Shaping a minibinder for a GP-PDE domain

How does a small protein grip a surface that offers mostly short side chains and scattered charges? The target is a GP-PDE domain-containing protein from Pseudomonadota, and the site is largely helical, with alanines, valines and leucines set among acids and arginines. A binder must cover the nonpolar patches while accommodating their charged neighbours.

Target sequence: MWPYPRILAHRGGGTLAPENTYAGLRCGMQAGFRAIEFDVMLARDGVPVLMHDPGLGRTVKGSGSVFEHDAGDLVAMDAGAWFGPAFVGEPVPLFTEFARRCREQGVWMNIEIKPAPGFEAETGAVVAALAADLFAAELAAGDMARVPLLSSFSDVALASARLAAPQLPRACLISALGPDWELRARALDAVAIHTNHQHLGPQMARAVKETGLGLFCYTVNDPGRARTLLDWGVDAFCTDRIDLIGPDFA

Starting binder, 67 residues: MTEEEYLKKVSEQAIDEFINLVREYRRIGSRAAKRRARFLFRQLLLAFPNFPISRKSSLYQEYLKLF

Nothing here is measured in a lab, as both the structures and the verdicts come from computation. Each round makes replacements in the working design, the best binder so far, and is judged against it.

1. What does Y6H/F39Q do? In the binder's first helix, Tyr6 hydrogen-bonds to target Asp155 and lies against Arg184 and Ala187. In the second, Phe39 covers target Ala125, Val126 and Ala129. Result: predicted affinity falls sharply, and no reliable bound structure emerges. Both aromatic contacts may matter, but their effects cannot be separated here.

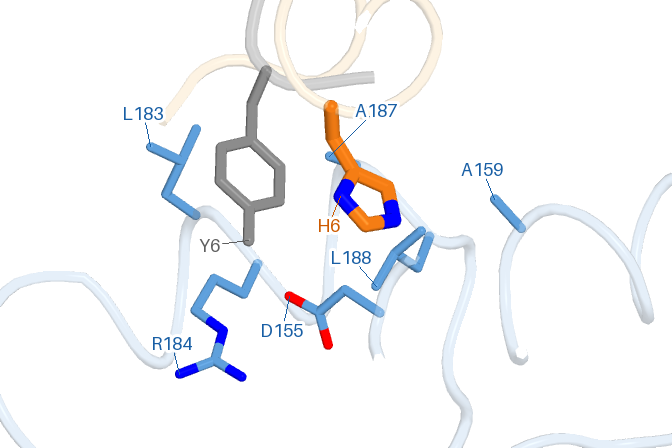
Y6H overlaid on the earlier pose near Asp155, Arg184 and Ala187, with the old side chain gray, the new one orange and target residues blue. Only one of the repeated predictions is pictured each time, with dashes for its possible hydrogen bonds; the text goes by what most predictions agree on, which may be fewer bonds.

2. How does A14Q fare? Binder Ala14, in the first helix, only grazes target Ala121, Val156 and Ser160. Result: the replacement is predicted to be strongly deleterious, leaving the binder's placement uncertain. A long polar side chain probably finds too little room.

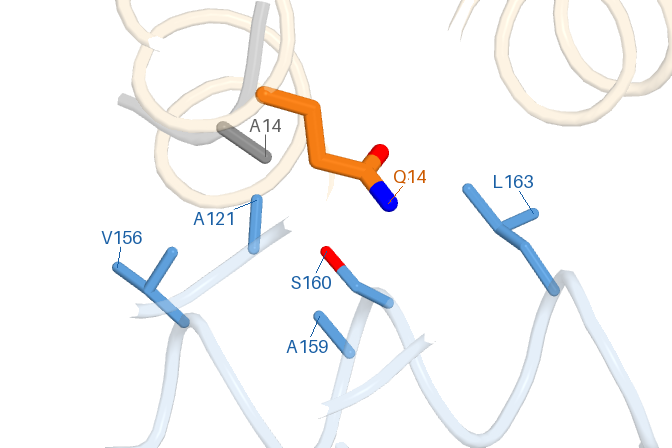
A14Q overlaid near target Ala121, Val156 and Ser160.

3. What follows from V10Y/R36Y? Binder Val10 rests on target Asp155 and Val156. Binder Arg36 forms a salt bridge with target Glu122 and a hydrogen bond to the backbone of Arg44. Result: predicted affinity drops steeply, with no dependable pose. Crowding at position 10, the loss of the salt bridge, or both could be responsible.

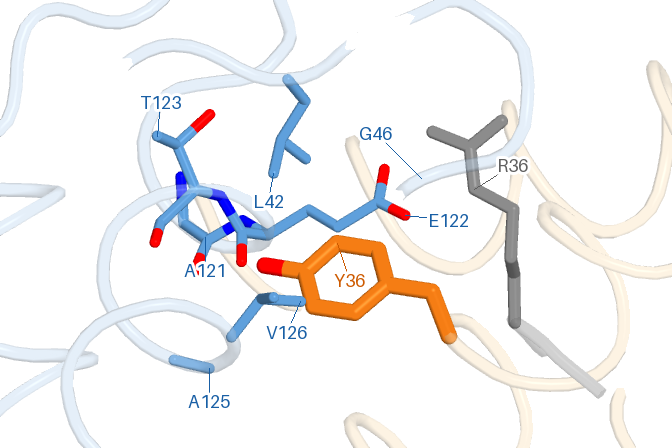
R36Y overlaid near target Gly46, Glu122 and Val126.

4. What about A14S? This adds just a hydroxyl to binder Ala14, beside target Ala121, Val156 and Ser160. Result: it is predicted to be highly deleterious, and the complex cannot be modelled with confidence. Since serine and glutamine both fare badly, polarity may matter as well as size. Serine also favors helices less than alanine does.

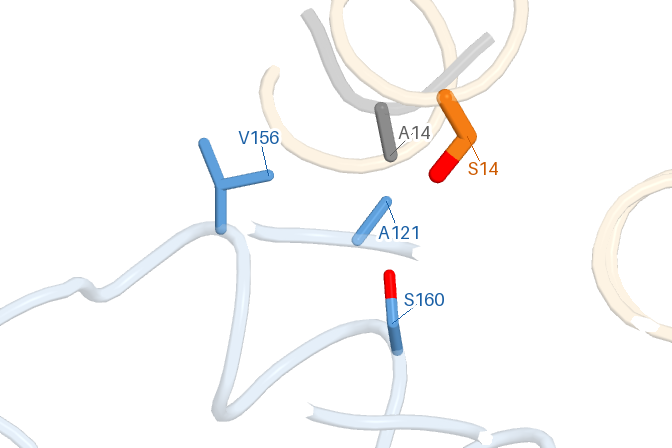
A14S overlaid near target Ala121, Val156 and Ser160.

5. What is the effect of Y6L? Leucine replaces the binder tyrosine that bonds to target Asp155 and packs against Arg184 and Ala187. Result: predicted affinity falls a long way, and no convincing pose remains. This single replacement suggests that Tyr6 supplies more than greasy bulk, probably through its hydroxyl and flat ring.

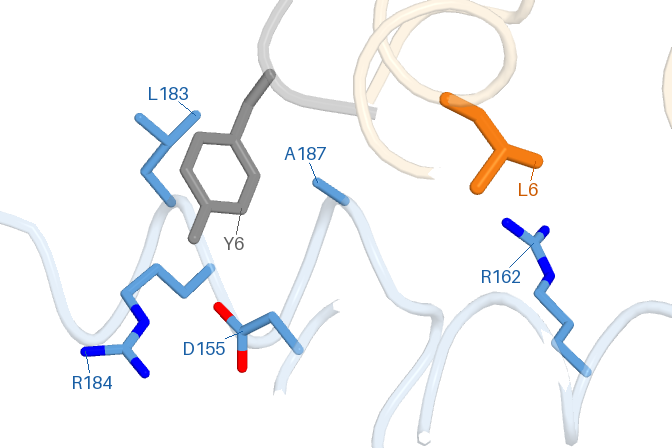
Y6L overlaid near target Asp155, Arg184 and Ala187.

6. How does Y6H/L7K behave? Binder Tyr6 bonds to target Asp155, while neighbouring Leu7 brushes target Arg162, Ala187 and Leu188. Result: the pair is predicted to be strongly deleterious, again without a trustworthy pose. Losing tyrosine could be enough, though lysine may also be unwelcome near the target's arginine.

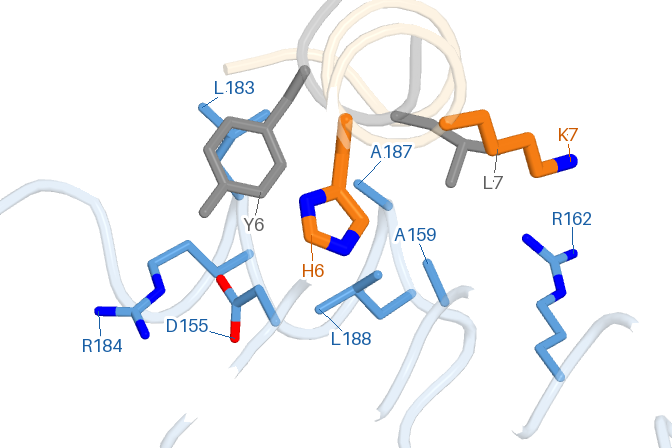
Y6H/L7K overlaid near target Asp155, Arg162, Ala187 and Leu188.

7. What happens with E3D/Q13E? In the binder's first helix, Glu3 lies on target Leu183, Arg186 and Ala187, and Gln13 on Val156. Result: a large fall in predicted affinity leaves the binding mode unresolved, so the starting binder remains the working design. Aspartate offers less carbon for packing, and glutamate adds negative charge near an acidic region, so either could contribute.

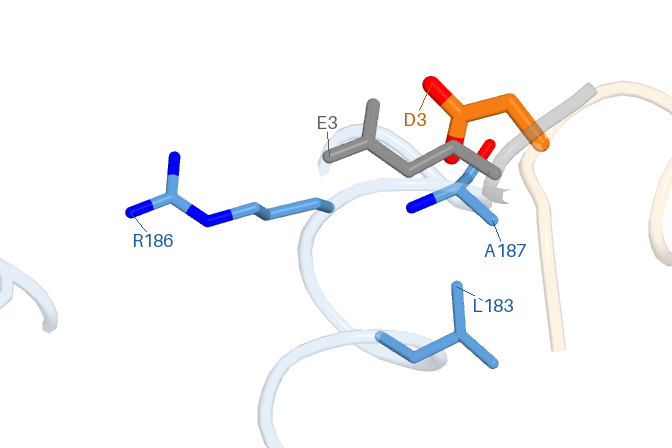
E3D overlaid near target Leu183, Arg186 and Ala187.

8. What does E17Q do? Binder Glu17, in the first helix, hydrogen-bonds to the backbone of target Glu120, Ala121 and Glu122, close to the like charge of Glu120. Result: predicted affinity rises greatly, and E17Q enters the working design. Gln17 keeps the backbone bonds to Glu120 and Ala121 and adds one to the Glu120 side chain. The amide likely turns a repelling neighbour into a partner.

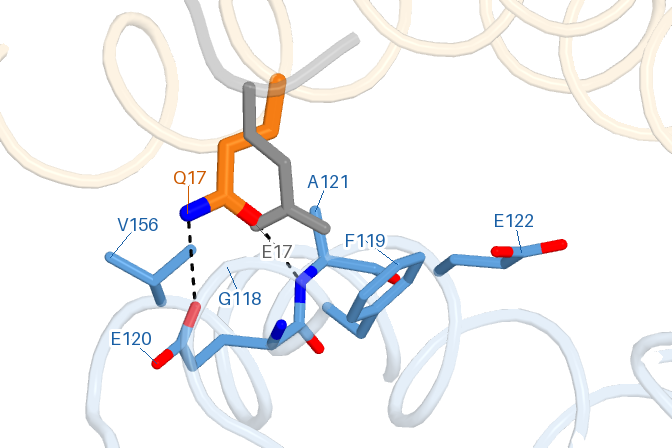
E17Q beside target Glu120, Ala121 and Glu122.

9. How does F39M compare? Binder Phe39 spans target Ala125, Val126 and Ala129. Result: the replacement is predicted to be deleterious, and phenylalanine stays. Met39 makes only glancing contact with Val126, suggesting that a broad ring covers these short side chains better than a flexible chain does.

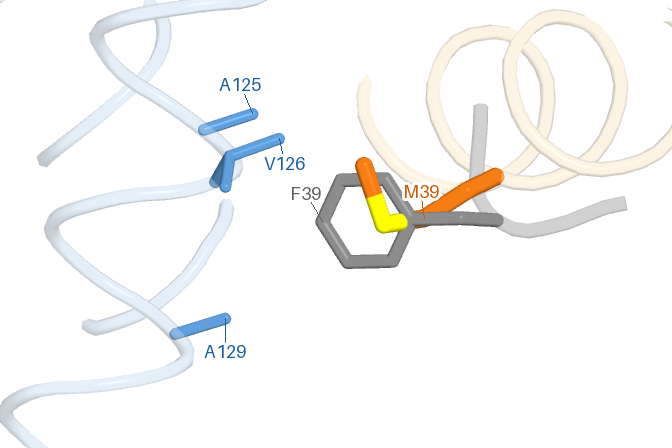
F39M beside target Ala125, Val126 and Ala129.

10. What comes of F18M/S54Y? Binder Phe18 touches target Ala121, Ala125 and Ser160, while Ser54, in the third helix, has no lasting target contact. Result: the pair is predicted to be beneficial, and both are carried forward. Met18 touches only Ala121 and Tyr54 stays off the target, but binder Gln43 now reaches target Ala125 and binder Leu46 reaches target Leu163. The second helix may settle more closely, though neither replacement can be credited alone.

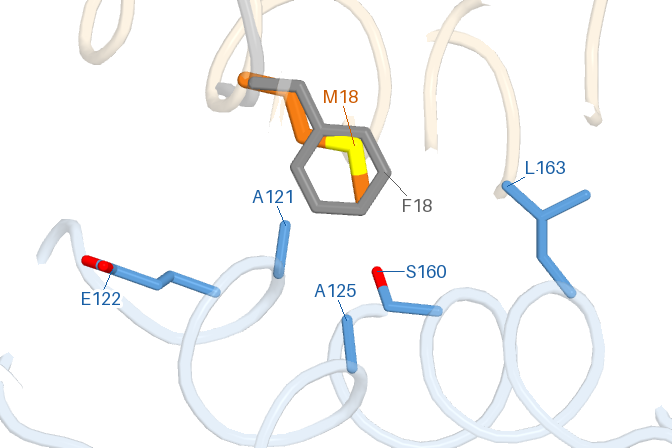
F18M beside target Ala121, Ala125 and Ser160.

11. What is the effect of L21N? Binder Leu21, in the first helix, leans on Phe119 in a target loop. Result: predicted affinity falls, so leucine is retained. Asn21 makes no stable contact. Although a few contacts form elsewhere, binder Gln17 and Met18 stop packing on target Ala121, and binder Tyr25 loses its bond to target Glu122. Leucine's nonpolar contact probably steadies this stretch.

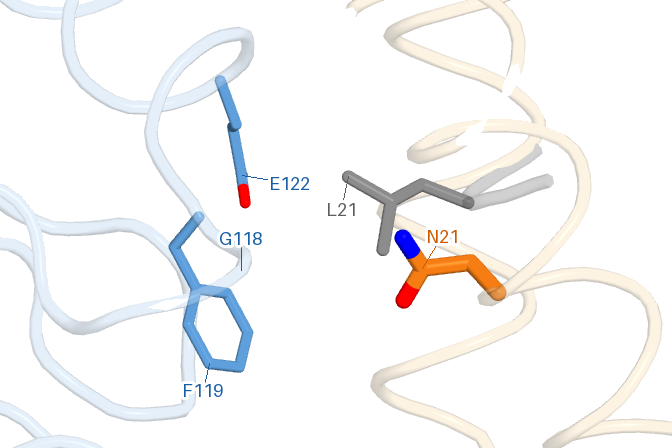
L21N beside target Gly118, Phe119 and Glu122.

12. How does L7A fare? Binder Leu7 makes only light contact with target Arg162, Ala187 and Leu188. Result: the change is predicted to be neutral and is not adopted. Ala7 packs against target Ala187, which binder Glu3 ceases to touch, and binder Met18 gains target Ser160. Leucine's extra bulk seems dispensable in this design.

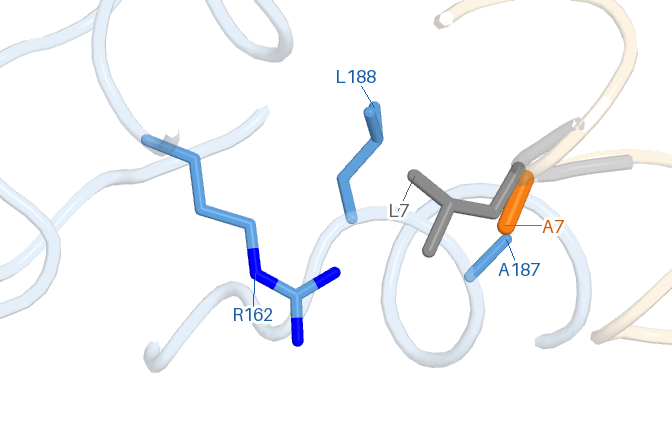
L7A beside target Arg162, Ala187 and Leu188.

13. What follows from Q43Y? Binder Gln43, in the second helix, sits against target Ala125. Result: tyrosine is predicted to be strongly deleterious. It meets target Ala164 instead, while binder Phe39 loses target Ala129, and binder Ala32 and Arg35 lose target Asp45. The large ring may lever the helix away from the surface.

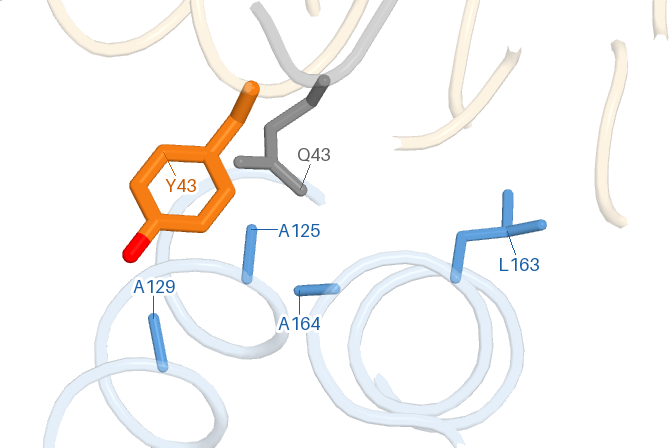
Q43Y beside target Ala125, Ala129 and Ala164.

14. What does Y6M/L21H do? Binder Tyr6 bonds to target Asp155 and packs on Leu183, Arg184 and Ala187, while binder Leu21 touches target Phe119. Result: predicted affinity declines, and the pair is set aside. Met6 packs in much the same place without the hydrogen bond. His21 still touches Phe119, yet the contacts with target Ala121 and Glu122 lost in round 11 vanish again. Both replacements may carry a cost.

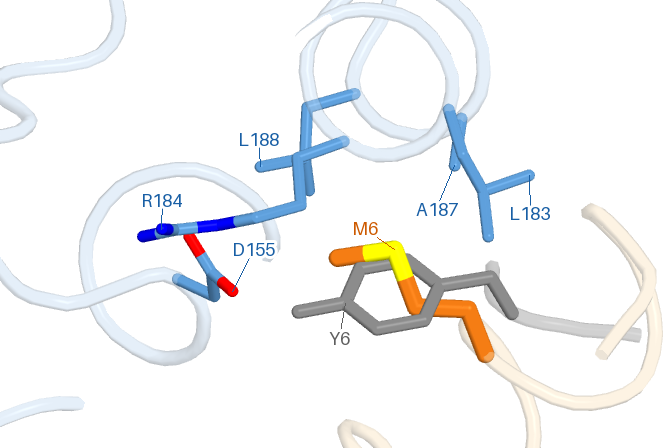
Y6M beside target Asp155, Arg184, Ala187 and Leu188.

15. What happens with R36E/L46I? In the second helix, binder Arg36 pairs with target Glu122 and contacts the Arg44 to Gly46 stretch, while binder Leu46 touches target Leu163. Result: predicted affinity falls steeply. The binder shifts, and Glu36 takes over the backbone bonds that Gln17 made to target Glu120 and Ala121, landing near the like charges of Glu120 and Glu122. Ile46 still touches Leu163. Charge reversal is the likelier cause, though it is not tested alone.

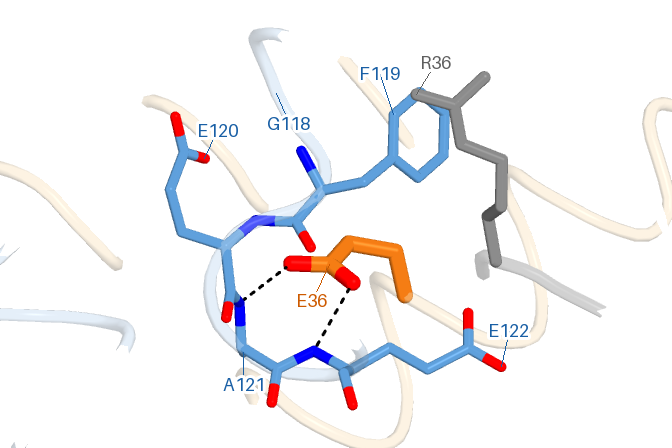
R36E near target Glu120, Ala121 and Glu122, with the old binder laid onto the new pose.

16. How does V10I compare? Binder Val10 sits on target Asp155 and Val156. Result: the replacement is predicted to be beneficial and joins the working design. Ile10 keeps both contacts, and binder Phe51 gains one with target Leu163. The extra carbon plausibly gives a snugger fit.

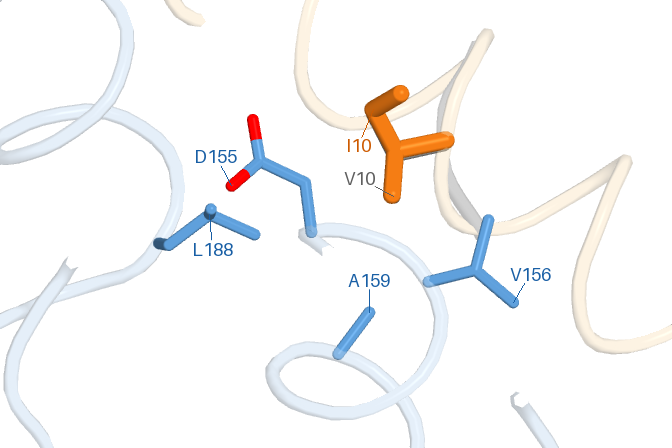
V10I beside target Asp155, Val156, Ala159 and Leu188.

17. What comes of E3V/P49K? Binder Glu3 lies on target Leu183, Arg186 and Ala187, while Pro49, in the second helix, has no persistent target contact. Result: predicted affinity rises, and both are kept. Val3 has the same partners, and Lys49 stays clear of the target. Binder Leu7 gains target Arg162 and binder Ile10 trades target Val156 for Ala159 and Leu188, while binder Met18 and Gln43 lose their alanine contacts. Valine may suit this largely nonpolar patch, but removing proline could also help.

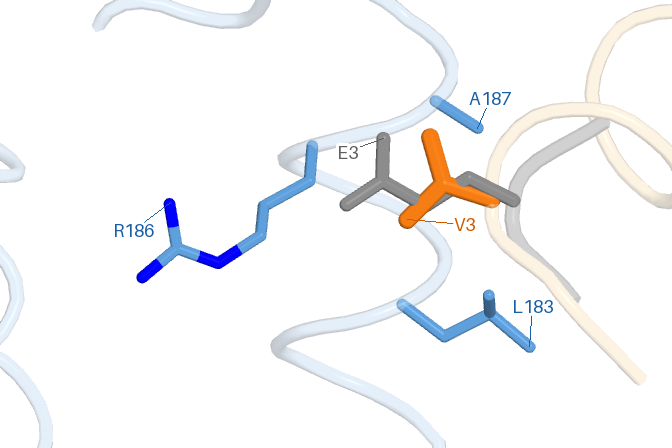
E3V beside target Leu183, Arg186 and Ala187.

The best design overall carries E3V/V10I/E17Q/F18M/P49K/S54Y. Its interface is modelled with confidence, and its predicted affinity is far above that of the start.

Final binder: MTVEEYLKKISEQAIDQMINLVREYRRIGSRAAKRRARFLFRQLLLAFKNFPIYRKSSLYQEYLKLF

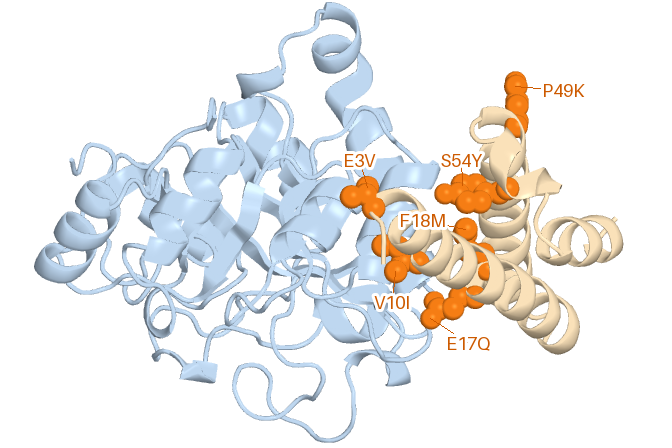
The final complex, with the target pale blue, the binder pale orange and the changed side chains as orange spheres.

What does this target want from a binder? Along the first helix, the predictions favor tyrosine at position 6 to bond with target Asp155, isoleucine at 10, a small nonpolar alanine at 14, and leucine at 21 against target Phe119. The largest predicted gain comes from a neutral amide at 17, facing target Glu120. Position 7 tolerates alanine, while Val3, Met18, Lys49 and Tyr54 are supported only in pairs.

Along the second helix, they favor phenylalanine at 39 over target Ala125, Val126 and Ala129, glutamine over tyrosine at 43, and probably arginine at 36 to pair with target Glu122. They argue against acids facing target Glu120 and Glu122, polar side chains at binder positions 14 and 21, and giving up the aromatic residues at 6 and 39.